# Fitting a helical minibinder to an SbsA Ig-like domain-containing protein

How does a small helical protein grip a surface that is partly greasy and partly charged? Nonpolar side chains gain from being buried, whereas charged ones resist losing their water unless a partner is waiting. Our target, an SbsA Ig-like domain-containing protein from Acidobacteriota, presents both kinds across its strands and loops.

The target sequence: MKRLLLVLVATAASVSAQTAARRATNLAALLAYPAFYHGRPIVLIGNVTTDQNGRARVSDDNGSVRLVLKNSAPDGLDEIRGEFWDISRMKPDDPRFSTYDLRKTFELDPDGPWPRSGEVTAIVVTAVRPATPPPAPSIRAIVLNPTRYIDQKVTISGQYSGRNLLGDLPEAPAKSRYDFVLRSADAAIWVINMRPKGKDFDLALDARIDTNRWLTLRGTVQHGRGLQWLDAEAGTLALAKPPAETPAEEPVRVPAGPPPEVVFSTPTEDETDVSTTTSVRVQFSRDIDPATLKGHVKASYVQAQSKERGEPDTPPINFTTQYSAATRVLEIRFAAPLERFRTIKLELLEGIAGADGQTLKPWTLTFVVGS

The starting binder, 66 residues long: SKFTQDVKFAMMYIAYLFKENGLYTDEGQMTEANEEYLMAIIEELAERSGYDEEDLYEEVMRHLRK

Computed backbone of the complex, before any changes:
Amino acid sequence: MKRLLLVLVATAASVSAQTAARRATNLAALLAYPAFYHGRPIVLIGNVTTDQNGRARVSDDNGSVRLVLKNSAPDGLDEIRGEFWDISRMKPDDPRFSTYDLRKTFELDPDGPWPRSGEVTAIVVTAVRPATPPPAPSIRAIVLNPTRYIDQKVTISGQYSGRNLLGDLPEAPAKSRYDFVLRSADAAIWVINMRPKGKDFDLALDARIDTNRWLTLRGTVQHGRGLQWLDAEAGTLALAKPPAETPAEEPVRVPAGPPPEVVFSTPTEDETDVSTTTSVRVQFSRDIDPATLKGHVKASYVQAQSKERGEPDTPPINFTTQYSAATRVLEIRFAAPLERFRTIKLELLEGIAGADGQTLKPWTLTFVVGS
Amino acid sequence: SKFTQDVKFAMMYIAYLFKENGLYTDEGQMTEANEEYLMAIIEELAERSGYDEEDLYEEVMRHLRK
């Protein structure tokens, strides 16, 4: 049971952790899947132009996305680093609307409907530089400049990710049940027309046990629906060694988003018949500074009003906490089984803050222990 | 609920990530590929938990539709 939860949470948690890392992509993917890329640090290649009013955009044959820049951008074919925003997924009170003057920048009608997904998008740029073609094909090279590689046969290496177990890609080609993902550095690609097995290996598609394995194969680059994939050549799949380490890129800096919130918990509010051996898990909307959790979590029994009339004192509730930044989950583990038929109150006190310093509103959970 | 706390958390977390990552859209839609991805996760949860796959699927969909 605990092992099952860790495996499934790790599968889903890897999707969340991957959304925070810089992602190599292209305009076809951004335009097809704006909700998936929203809030992600990205890098792409495209043609930068600036109009008479100083409005910059990046474009290719698939379309264009507005650029939000502190300074003017050079025109021409550039590699662009920044964070992709789909305005439809931002709340109207997001502080970034004030910081970047987004309502004026995008001419949002104050009396009109909120934009639908993909209608108003931007890249908030952190770096722009001239694009330089890579010397050899790689997953990253293909993803950054797919037009160069379409219909070409290439040999690539990548880390096995099964059926998109790390959440690297917004959609599958849906060519077979055996399609799988390879990733390398900040890029990922689907492989079709091949089962992930060979002479001395047979990799799991739906469990993360094999995601530390590296593969090499040859295939033809294909595309559709804003995706790129490799149509694998039979007999070319083999185990590979991990590549030499690539230096980590600096994190993309963006303004603070909305404050952290509790999204859900288990037990849920006012849940009854809860096991005496339960733990409490709290999901946050944003990463929490774990130093601010110390001394700000309280657990107690809800006491009877007539305690003074000879009723026994309720025992103290002792617990430990563990916080996972990868999943943004706080787990509270009780030191002893909870007293049956009692109401538990768990409090997150004022003083808990996100990694950007914004404060969590105090939060309370109650639940009732059963037999 | 009939589910253990661990399984309840897993289902709520799956639903949260699908919404947060846009795999289940604000319009209540998923692509065929993302439906297959969700079904693969549900099948794994069913195998490891012993709960019925259809019951797990319905509960995850209930959370997605909120």
């Amino acid at each position: 049971m605990k092992r099952l939860l860790l495996v499934l949470v790790a599968t889903a948690a890897s999707v969340s952790a991957q959304t925070a890392a810089r992602r190599a992509t292209n305009l076809a993917a951004l335009l097809a899947y704006p909700a998936f890329y929203h809030g992600r640090p990205i890098v792409l290649i495209g043609n930068v132009t600036t109009d008479q009013n100083g409005r910059a955009r990046v474009s290719d044959d698939n379309g264009s996305v507005r650029l939000v820049l502190k300074n003017s951008a050079p025109d021409g074919l550039d590699e662009i680093r920044g964070e992709f925003w789909d305005i439809s997924r931002m709340k109207p009170d997001d502080p970034r609307f004030s910081t970047y003057d987004l309502r004026k920048t995008f001419e949002l009608d104050p009396d009109g409907p909120w934009p639908r997904s993909g209608e108003v998008t931007a890249i908030v740029v952190t770096a722009v530089r001239p694009a330089t073609p890579p010397p050899a094909p790689s997953i990253r090279a293909i993803v950054l400049n797919p037009t160069r590689y379409i219909d070409q046969k290439v040999t690539i290496s990548g880390q096995y990710s099964g059926r998109n177990l790390l959440g690297d890609l917004p959609e599958a080609p849906a060519k077979s049940r055996y399609d799988f993902v390879l990733r390398s550095a900040d890029a990922a690609i689907w492989v079709i027309n091949m089962r992930p097995k060979g002479k001395d290996f047979d990799l799991a598609l739906d469990a993360r046990i094999d995601t530390n394995r590296w593969l090499t194969l040859r295939g033809t680059v294909q595309h559709g629906r804003g995706l790129q994939w490799l149509d694998a050549e039979a007999g070319t799949l083999a185990l590979a060694k991990p590549p030499a380490e690539t230096p980590a890129e600096e994190p993309v800096r963006v303004p603070a988003g909305p404050p952290p919130e509790v999204v859900f918990s288990t037990p849920t509010e006012d849940e009854t018949d809860v096991s005496t051996t339960t733990s409490v898990r709290v999901q946050f909307s944003r990463d929490i500074d774990p130093a601010t959790l110390k001394g700000h979590v309280k657990a107690s029994y809800v006491q009877a009003q007539s305690k003074e009339r000879g009723e026994p004192d309720t025992p103290p509730i002792n617990f430990t906490t563990q916080y996972s930044a990868a999943t943004r989950v706080l787990e509270i583990r009780f030191a002893a089984p909870l007293e049956r038929f009692r109401t538990i109150k768990l409090e997150l006190l004022e003083g808990i803050a996100g990694a950007d310093g914004q404060t969590l509103k105090p939060w309370t959970l109650t639940f009732v222990v059963g037999s | 609920s009939k589910f253990t706390q661990d399984v309840k958390f897993a289902m709520m977390y799956i639903a949260y990530l699908f919404k947060e990552n846009g795999l289940y859209t604000d319009e209540g839609q998923m692509t065929e590929a993302n439906e297959e991805y969700l079904m693969a996760i549900i099948e794994e949860l069913a195998e490891r938990s012993g709960y019925d796959e259809e019951d797990l699927y319905e509960e995850v969909m209930r959370h997605l539709r909120k």

Every structure and change in binding here is a computed prediction, and none is measured. Each round applies script-chosen mutations to the running best binder. At the outset, the binder's helix 1 gathers F9, M12, Y13 and Y16 around target F264, while a connecting loop and the start of helix 2 meet target E171.

## The connecting loop and helix 2

Is L23Q with T31S an upgrade? Yes, it is predicted to be one. The binder's L23 rests against target F36, whereas Q23 only grazes target N164, L169 and P170. Further along the loop, S31 keeps threonine's hydrogen bond to target E171 but gives up its packing. Polar side chains may suit this loop, though the contacts do not explain the gain. Both mutations carry forward.

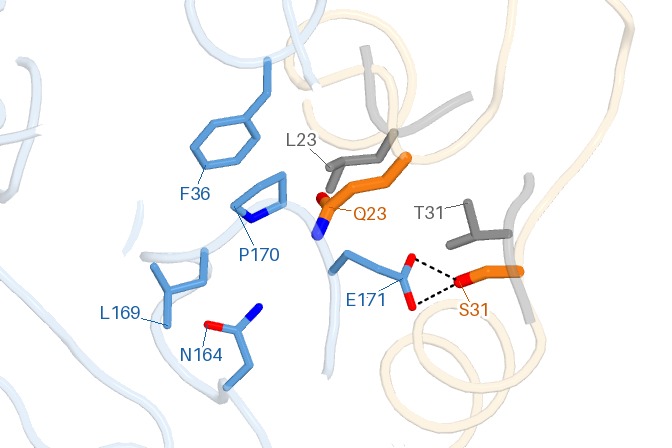
L23Q and T31S, with old side chains in gray, new ones in orange, and target F36, N164, L169, P170 and E171 in blue. In every panel, a dashed line is a polar contact in that particular model; the text counts only contacts that most of the models share.

How should A33R with E44D rank against the running best? Below it, in predicted binding. On helix 2, R33 reaches further than alanine, lying against target E171 and R225 and hydrogen-bonding to the backbone of target P173. D44 meets target D206, which E44 does not. Each mutation thus brings like charges together. The binder also shifts, losing hydrogen bonds to target R89 and P170, and neither mutation can be blamed alone.

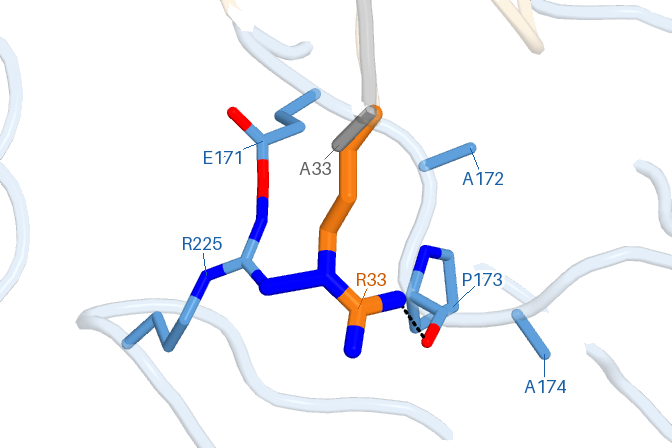
A33R near target E171, P173 and R225, with the old binder laid onto the new pose.

## Helix 1 and its neighbours

Is the variant with V7T and Y13W going to bind the target worse? Yes, it is expected to. V7 has no lasting contact, and T7 merely brushes target L5. W13 keeps tyrosine's packing against target F264 and Q283, but the binder moves and its Y16 leaves Q283. The larger ring may be awkward to accommodate here.

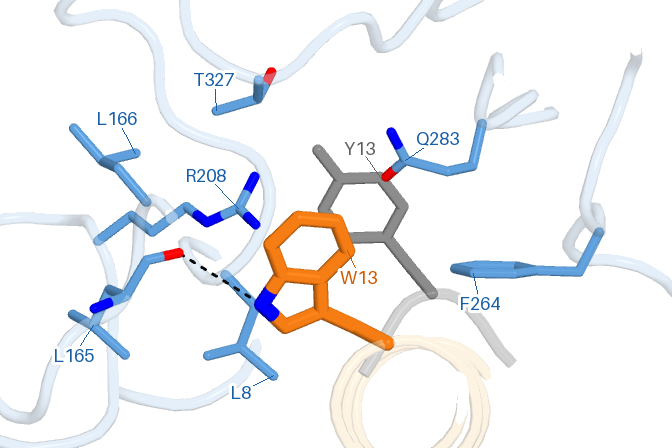
Y13W among target L165, F264, Q283 and T327.

Do Q5L, K8R, Y37W and R48I make an upgrade? No, a predicted downgrade. Leucine cannot reproduce the hydrogen bond from binder Q5 to target E271, although R8 preserves the salt bridge to that glutamate. On helix 2, W37 hydrogen-bonds to the backbone of target N164 but gives up packing there and on target L165, while I48 moves from target L4 to R3 and V7. The missing bond at position 5 is one plausible cost.

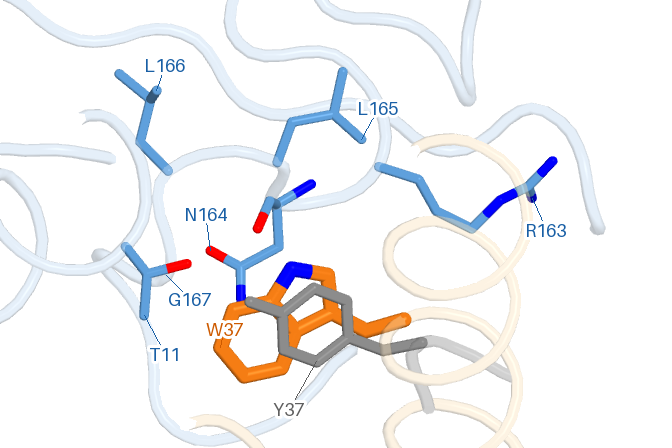
Y37W beside target N164, L165 and G167.

Where should Q5S with M12K be ranked? The prediction puts it below the running best. Serine loses glutamine's hold on target P267 and E271. K12 lies against target F264, as methionine does, and adds a hydrogen bond to the backbone of target S265, but binder Y13 comes away from F264. Serine may be too short, and a charge may sit poorly in this nonpolar cluster.

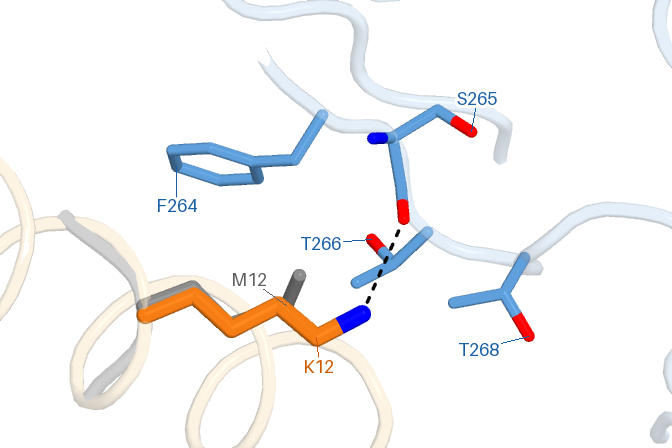
M12K with target F264, S265, T266 and T268.

Will K2L, N21L, N34F and E44W weaken binding? Yes, predicted binding is far worse. Binder K2 loses its salt bridge to target D273, N21 its contacts with target F36 and R40, and N34 its hydrogen bond to the backbone of target P170. The pose changes, and none of the new side chains, W44 included, finds a stable partner. These hydrophobic groups apparently remove polar bonds and supply nothing in return.

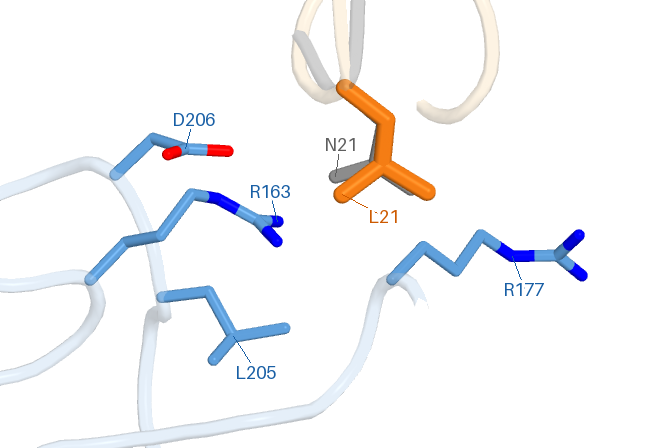
N21L with target R163, R177, L205 and D206, the old binder laid onto the new pose.

## Both helices and the target's charged loops

Is the combination of A10D, Y37E, A40F and E59Q an upgrade? Yes, a computed upgrade. Where alanine makes scant contact, D10 forms a salt bridge with target R208. E37 trades tyrosine's packing around target L165 for a salt bridge to target R163. F40, replacing another alanine, spreads across target R163, A174, S176 and R177. Position 59, on helix 3, stays clear of the target.

The binder settles into a new pose, pairing its E47 with target R177 and its R48 with target D206, while its Y13 hydrogen-bonds to the backbone of target L165. Arginines can welcome both acids and flat rings, which probably explains the gain, though the credit belongs to the set. All four mutations join the running best.

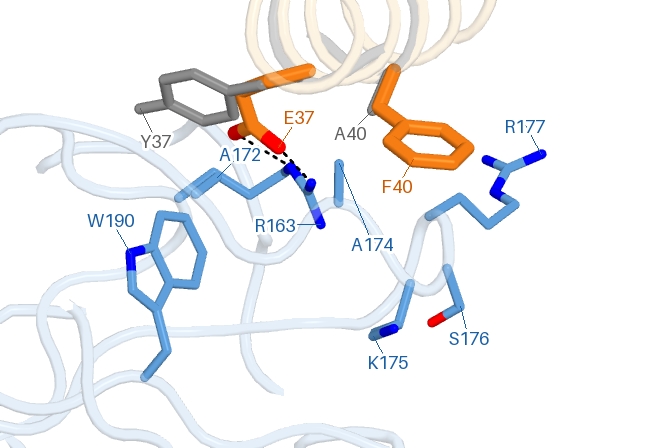
Y37E and A40F near target R163, A174, S176 and R177, with the old binder laid onto the new pose.

How should Q5R with Y13I rank? Far below the running best in predicted binding. R5 turns a hydrogen bond to target E271 into a salt bridge and reaches the backbone of target T272 and D273. I13 packs against target F264, T327 and V329 but has no hydroxyl to offer the backbone of target L165. The binder shifts, and its K8 and D10 lose their salt bridges. Attractive local contacts can evidently accompany a poorer overall fit.

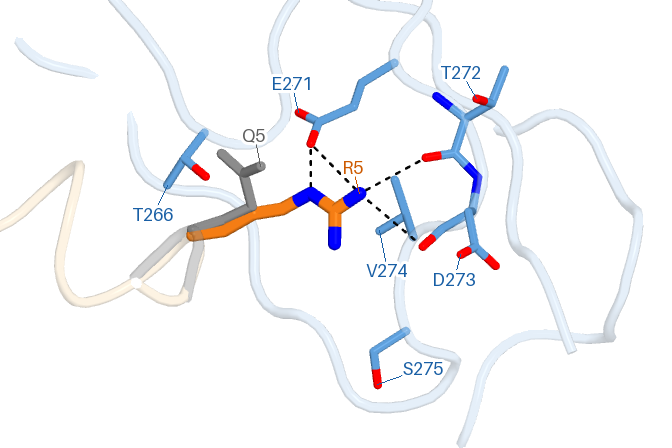
Q5R near target E271, T272, D273 and V274, with the old binder laid onto the new pose.

Is a variant carrying Q5N, E37A, F40K and E47F going to bind worse? Yes, much worse, as modelled. N5 turns from target P267 and E271 to T266 and T278. A37 and F47 abandon the salt bridges to target R163 and R177, and K40 replaces broad aromatic packing with a positive charge beside R163. Helix 2 seems to lose its electrical match to the target.

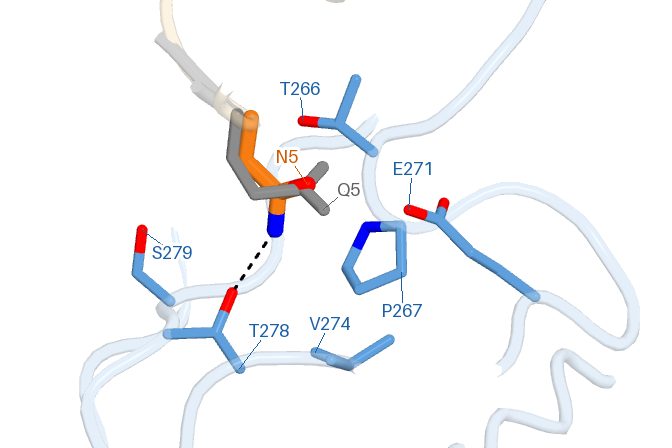
Q5N among target T266, P267, E271 and T278.

Is F40W with I41V an upgrade? No, more of a sidegrade in the prediction. W40 covers the same target residues as phenylalanine, and V41, like isoleucine, only skims target R163. Either ring appears adequate for this patch, and the running best keeps F40 and I41.

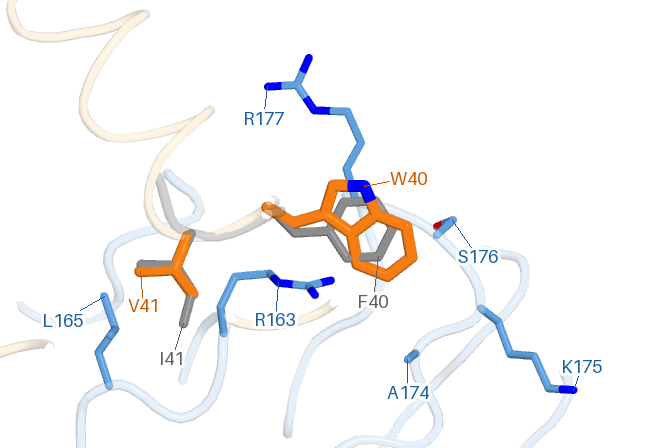
F40W and I41V with target R163, L165, A174, S176 and R177.

Where does a variant with M12R, K19Y, D26F and A33I belong? Far below the running best, by prediction. The model cannot place this binder reliably, so its new contacts are unknown. In the running best, M12 packs against target F264, T266 and T268, D26 pairs with target R89, K19 brushes that arginine, and A33 rests on target E171. Charging position 12 or removing the acid at 26 could be costly, but both are guesses.

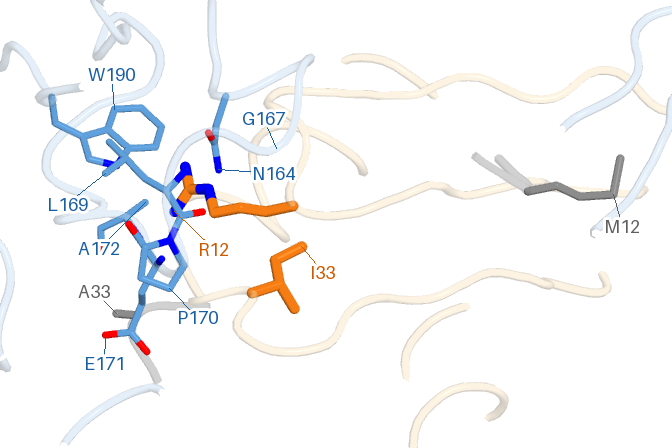
M12R and A33I with target N164, P170, E171 and W190, the variant laid onto the earlier design's pose.

Will D10A, F40M, R48S and E58Q make binding worse? Yes, the predicted drop is large. A10 and S48 cannot keep the salt bridges to target R208 and D206, and flexible M40 finds no lasting contact in place of the ring's packing. Position 58 remains outside the interface. As the binder moves, its E37 also parts from target R163, suggesting that these contacts support one another.

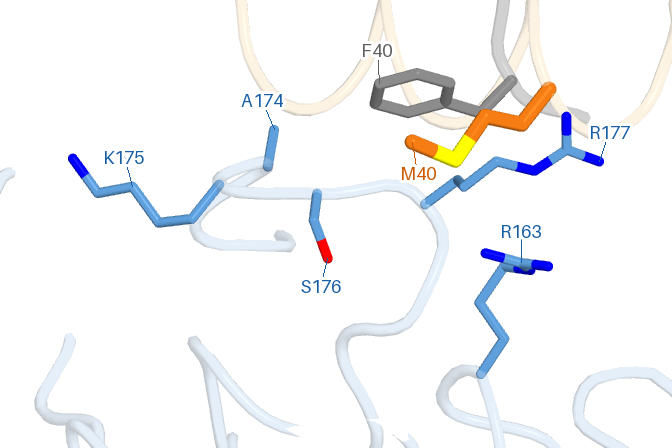
F40M with target R163, A174, S176 and R177.

Do N34Q, E37Y, F40E and R48L amount to an upgrade? No, a steep predicted downgrade. Q34 loses asparagine's hydrogen bond to target E171, Y37 the salt bridge to target R163, and L48 the one to target D206. E40 takes over the pairing with R163, but the ring's packing is gone, and the shifted binder loses the bridges from its D10 and E47. One relocated acid apparently cannot replace that network.

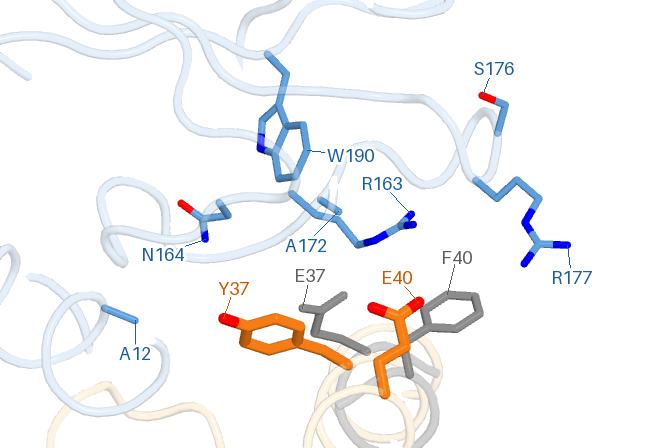
F40E and E37Y near target R163, N164, S176 and R177.

## The strand patch and the rim

How should F9M with E43Q be ranked? Its predicted binding falls below the running best. M9 touches the same target residues as phenylalanine (F264, T266, R281 and V329), and position 43 still just grazes target R177. Elsewhere, binder Q5 changes partners and binder D10 loses target R208. A rigid ring may position helix 1 better, although the charge lost at 43 could also matter.

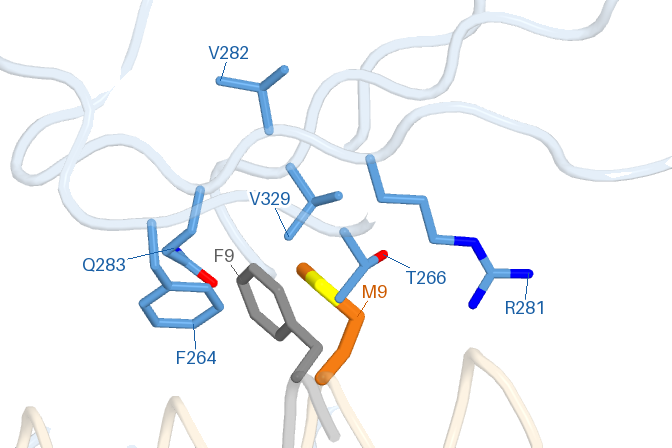
F9M against target F264, T266, R281 and V329.

Is Q23K with E43K going to bind worse? Yes, worse in the model. Loop residue 23 lies against target P170 either way, while K43 loses glutamate's faint contact with target R177. The salt bridges from binder D10 and E37 disappear too. Added positive charge may be unwelcome opposite so many arginines.

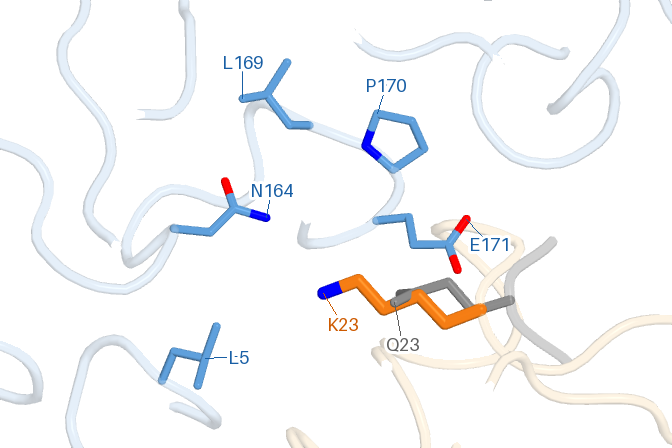
Q23K beside target N164, L169, P170 and E171.

Is L17K with A33R an upgrade? Yes, an upgrade in predicted binding. R33 keeps alanine's packing against target E171 and adds a salt bridge, despite nearby target R225. K17 exchanges light contacts around target L165 for a place near target R328, another like charge, but binder E20 now pairs with that arginine. Both mutations carry forward.

Recall that A33R fares worse alongside E44D, in an earlier design where it forms no salt bridge. Its value may depend on the pose and on the accompanying mutations.

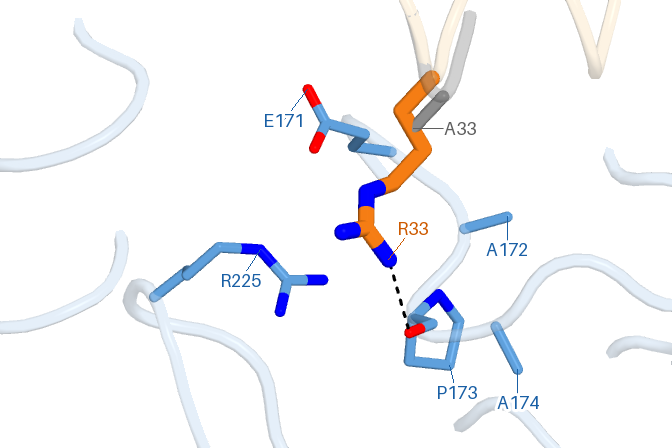
A33R with target E171, A172, P173 and R225.

Where should K2G with G22E rank? Below the running best, according to the prediction. G2 forfeits lysine's salt bridge and hydrogen bond to target D273. E22 finds no partner where glycine brushes target A35 and R89, and binder K19 loses its backbone hydrogen bond to R89. Either the missing lysine or a less flexible loop could be responsible.

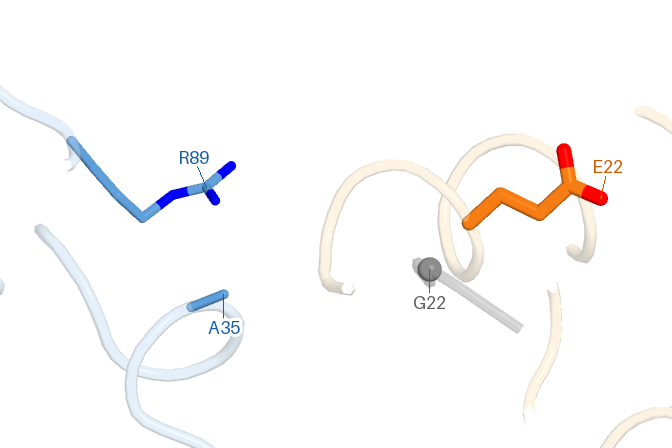
G22E with target A35 and R89.

## The whole interface

The best design carries A10D, L17K, L23Q, T31S, A33R, Y37E, A40F and E59Q. It is predicted to bind far better than the starting binder, and its interface is modelled with confidence.

Its sequence: SKFTQDVKFDMMYIAYKFKENGQYTDEGQMSERNEEELMFIIEELAERSGYDEEDLYEQVMRHLRK

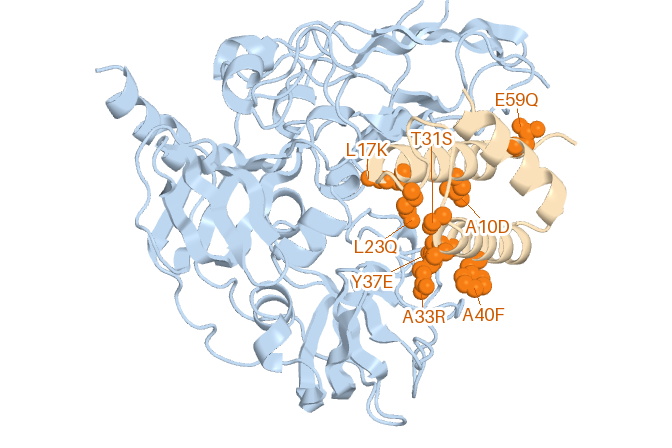
The final complex, with the target in pale blue, the binder in pale orange, and side chains that differ from the start as orange spheres.

What, then, does this target want? On helix 1, the predictions favor aromatic and nonpolar side chains around target F264, supplied by F9, M12, Y13 and Y16. Polar partners frame that patch: binder Q5 and K8 for target E271, binder K2 for target D273, and binder D6 and D10 for target R281 and R208. At the helix's far end, binder E20 and N21 meet target R328 and R40.

On helix 2, they favor an aromatic ring at position 40, either phenylalanine or tryptophan, with acids at 37, 43 and 47 facing target R163 and R177. Arginines at 33 and 48 answer target E171 and D206.

Because the mutations come in groups, these preferences are inferences. The predictions argue against positive charges at binder positions 12, 40 and 43, against replacing Q5, F9 or Y13, and against trading a paired polar side chain for a greasy one with nothing to pack against.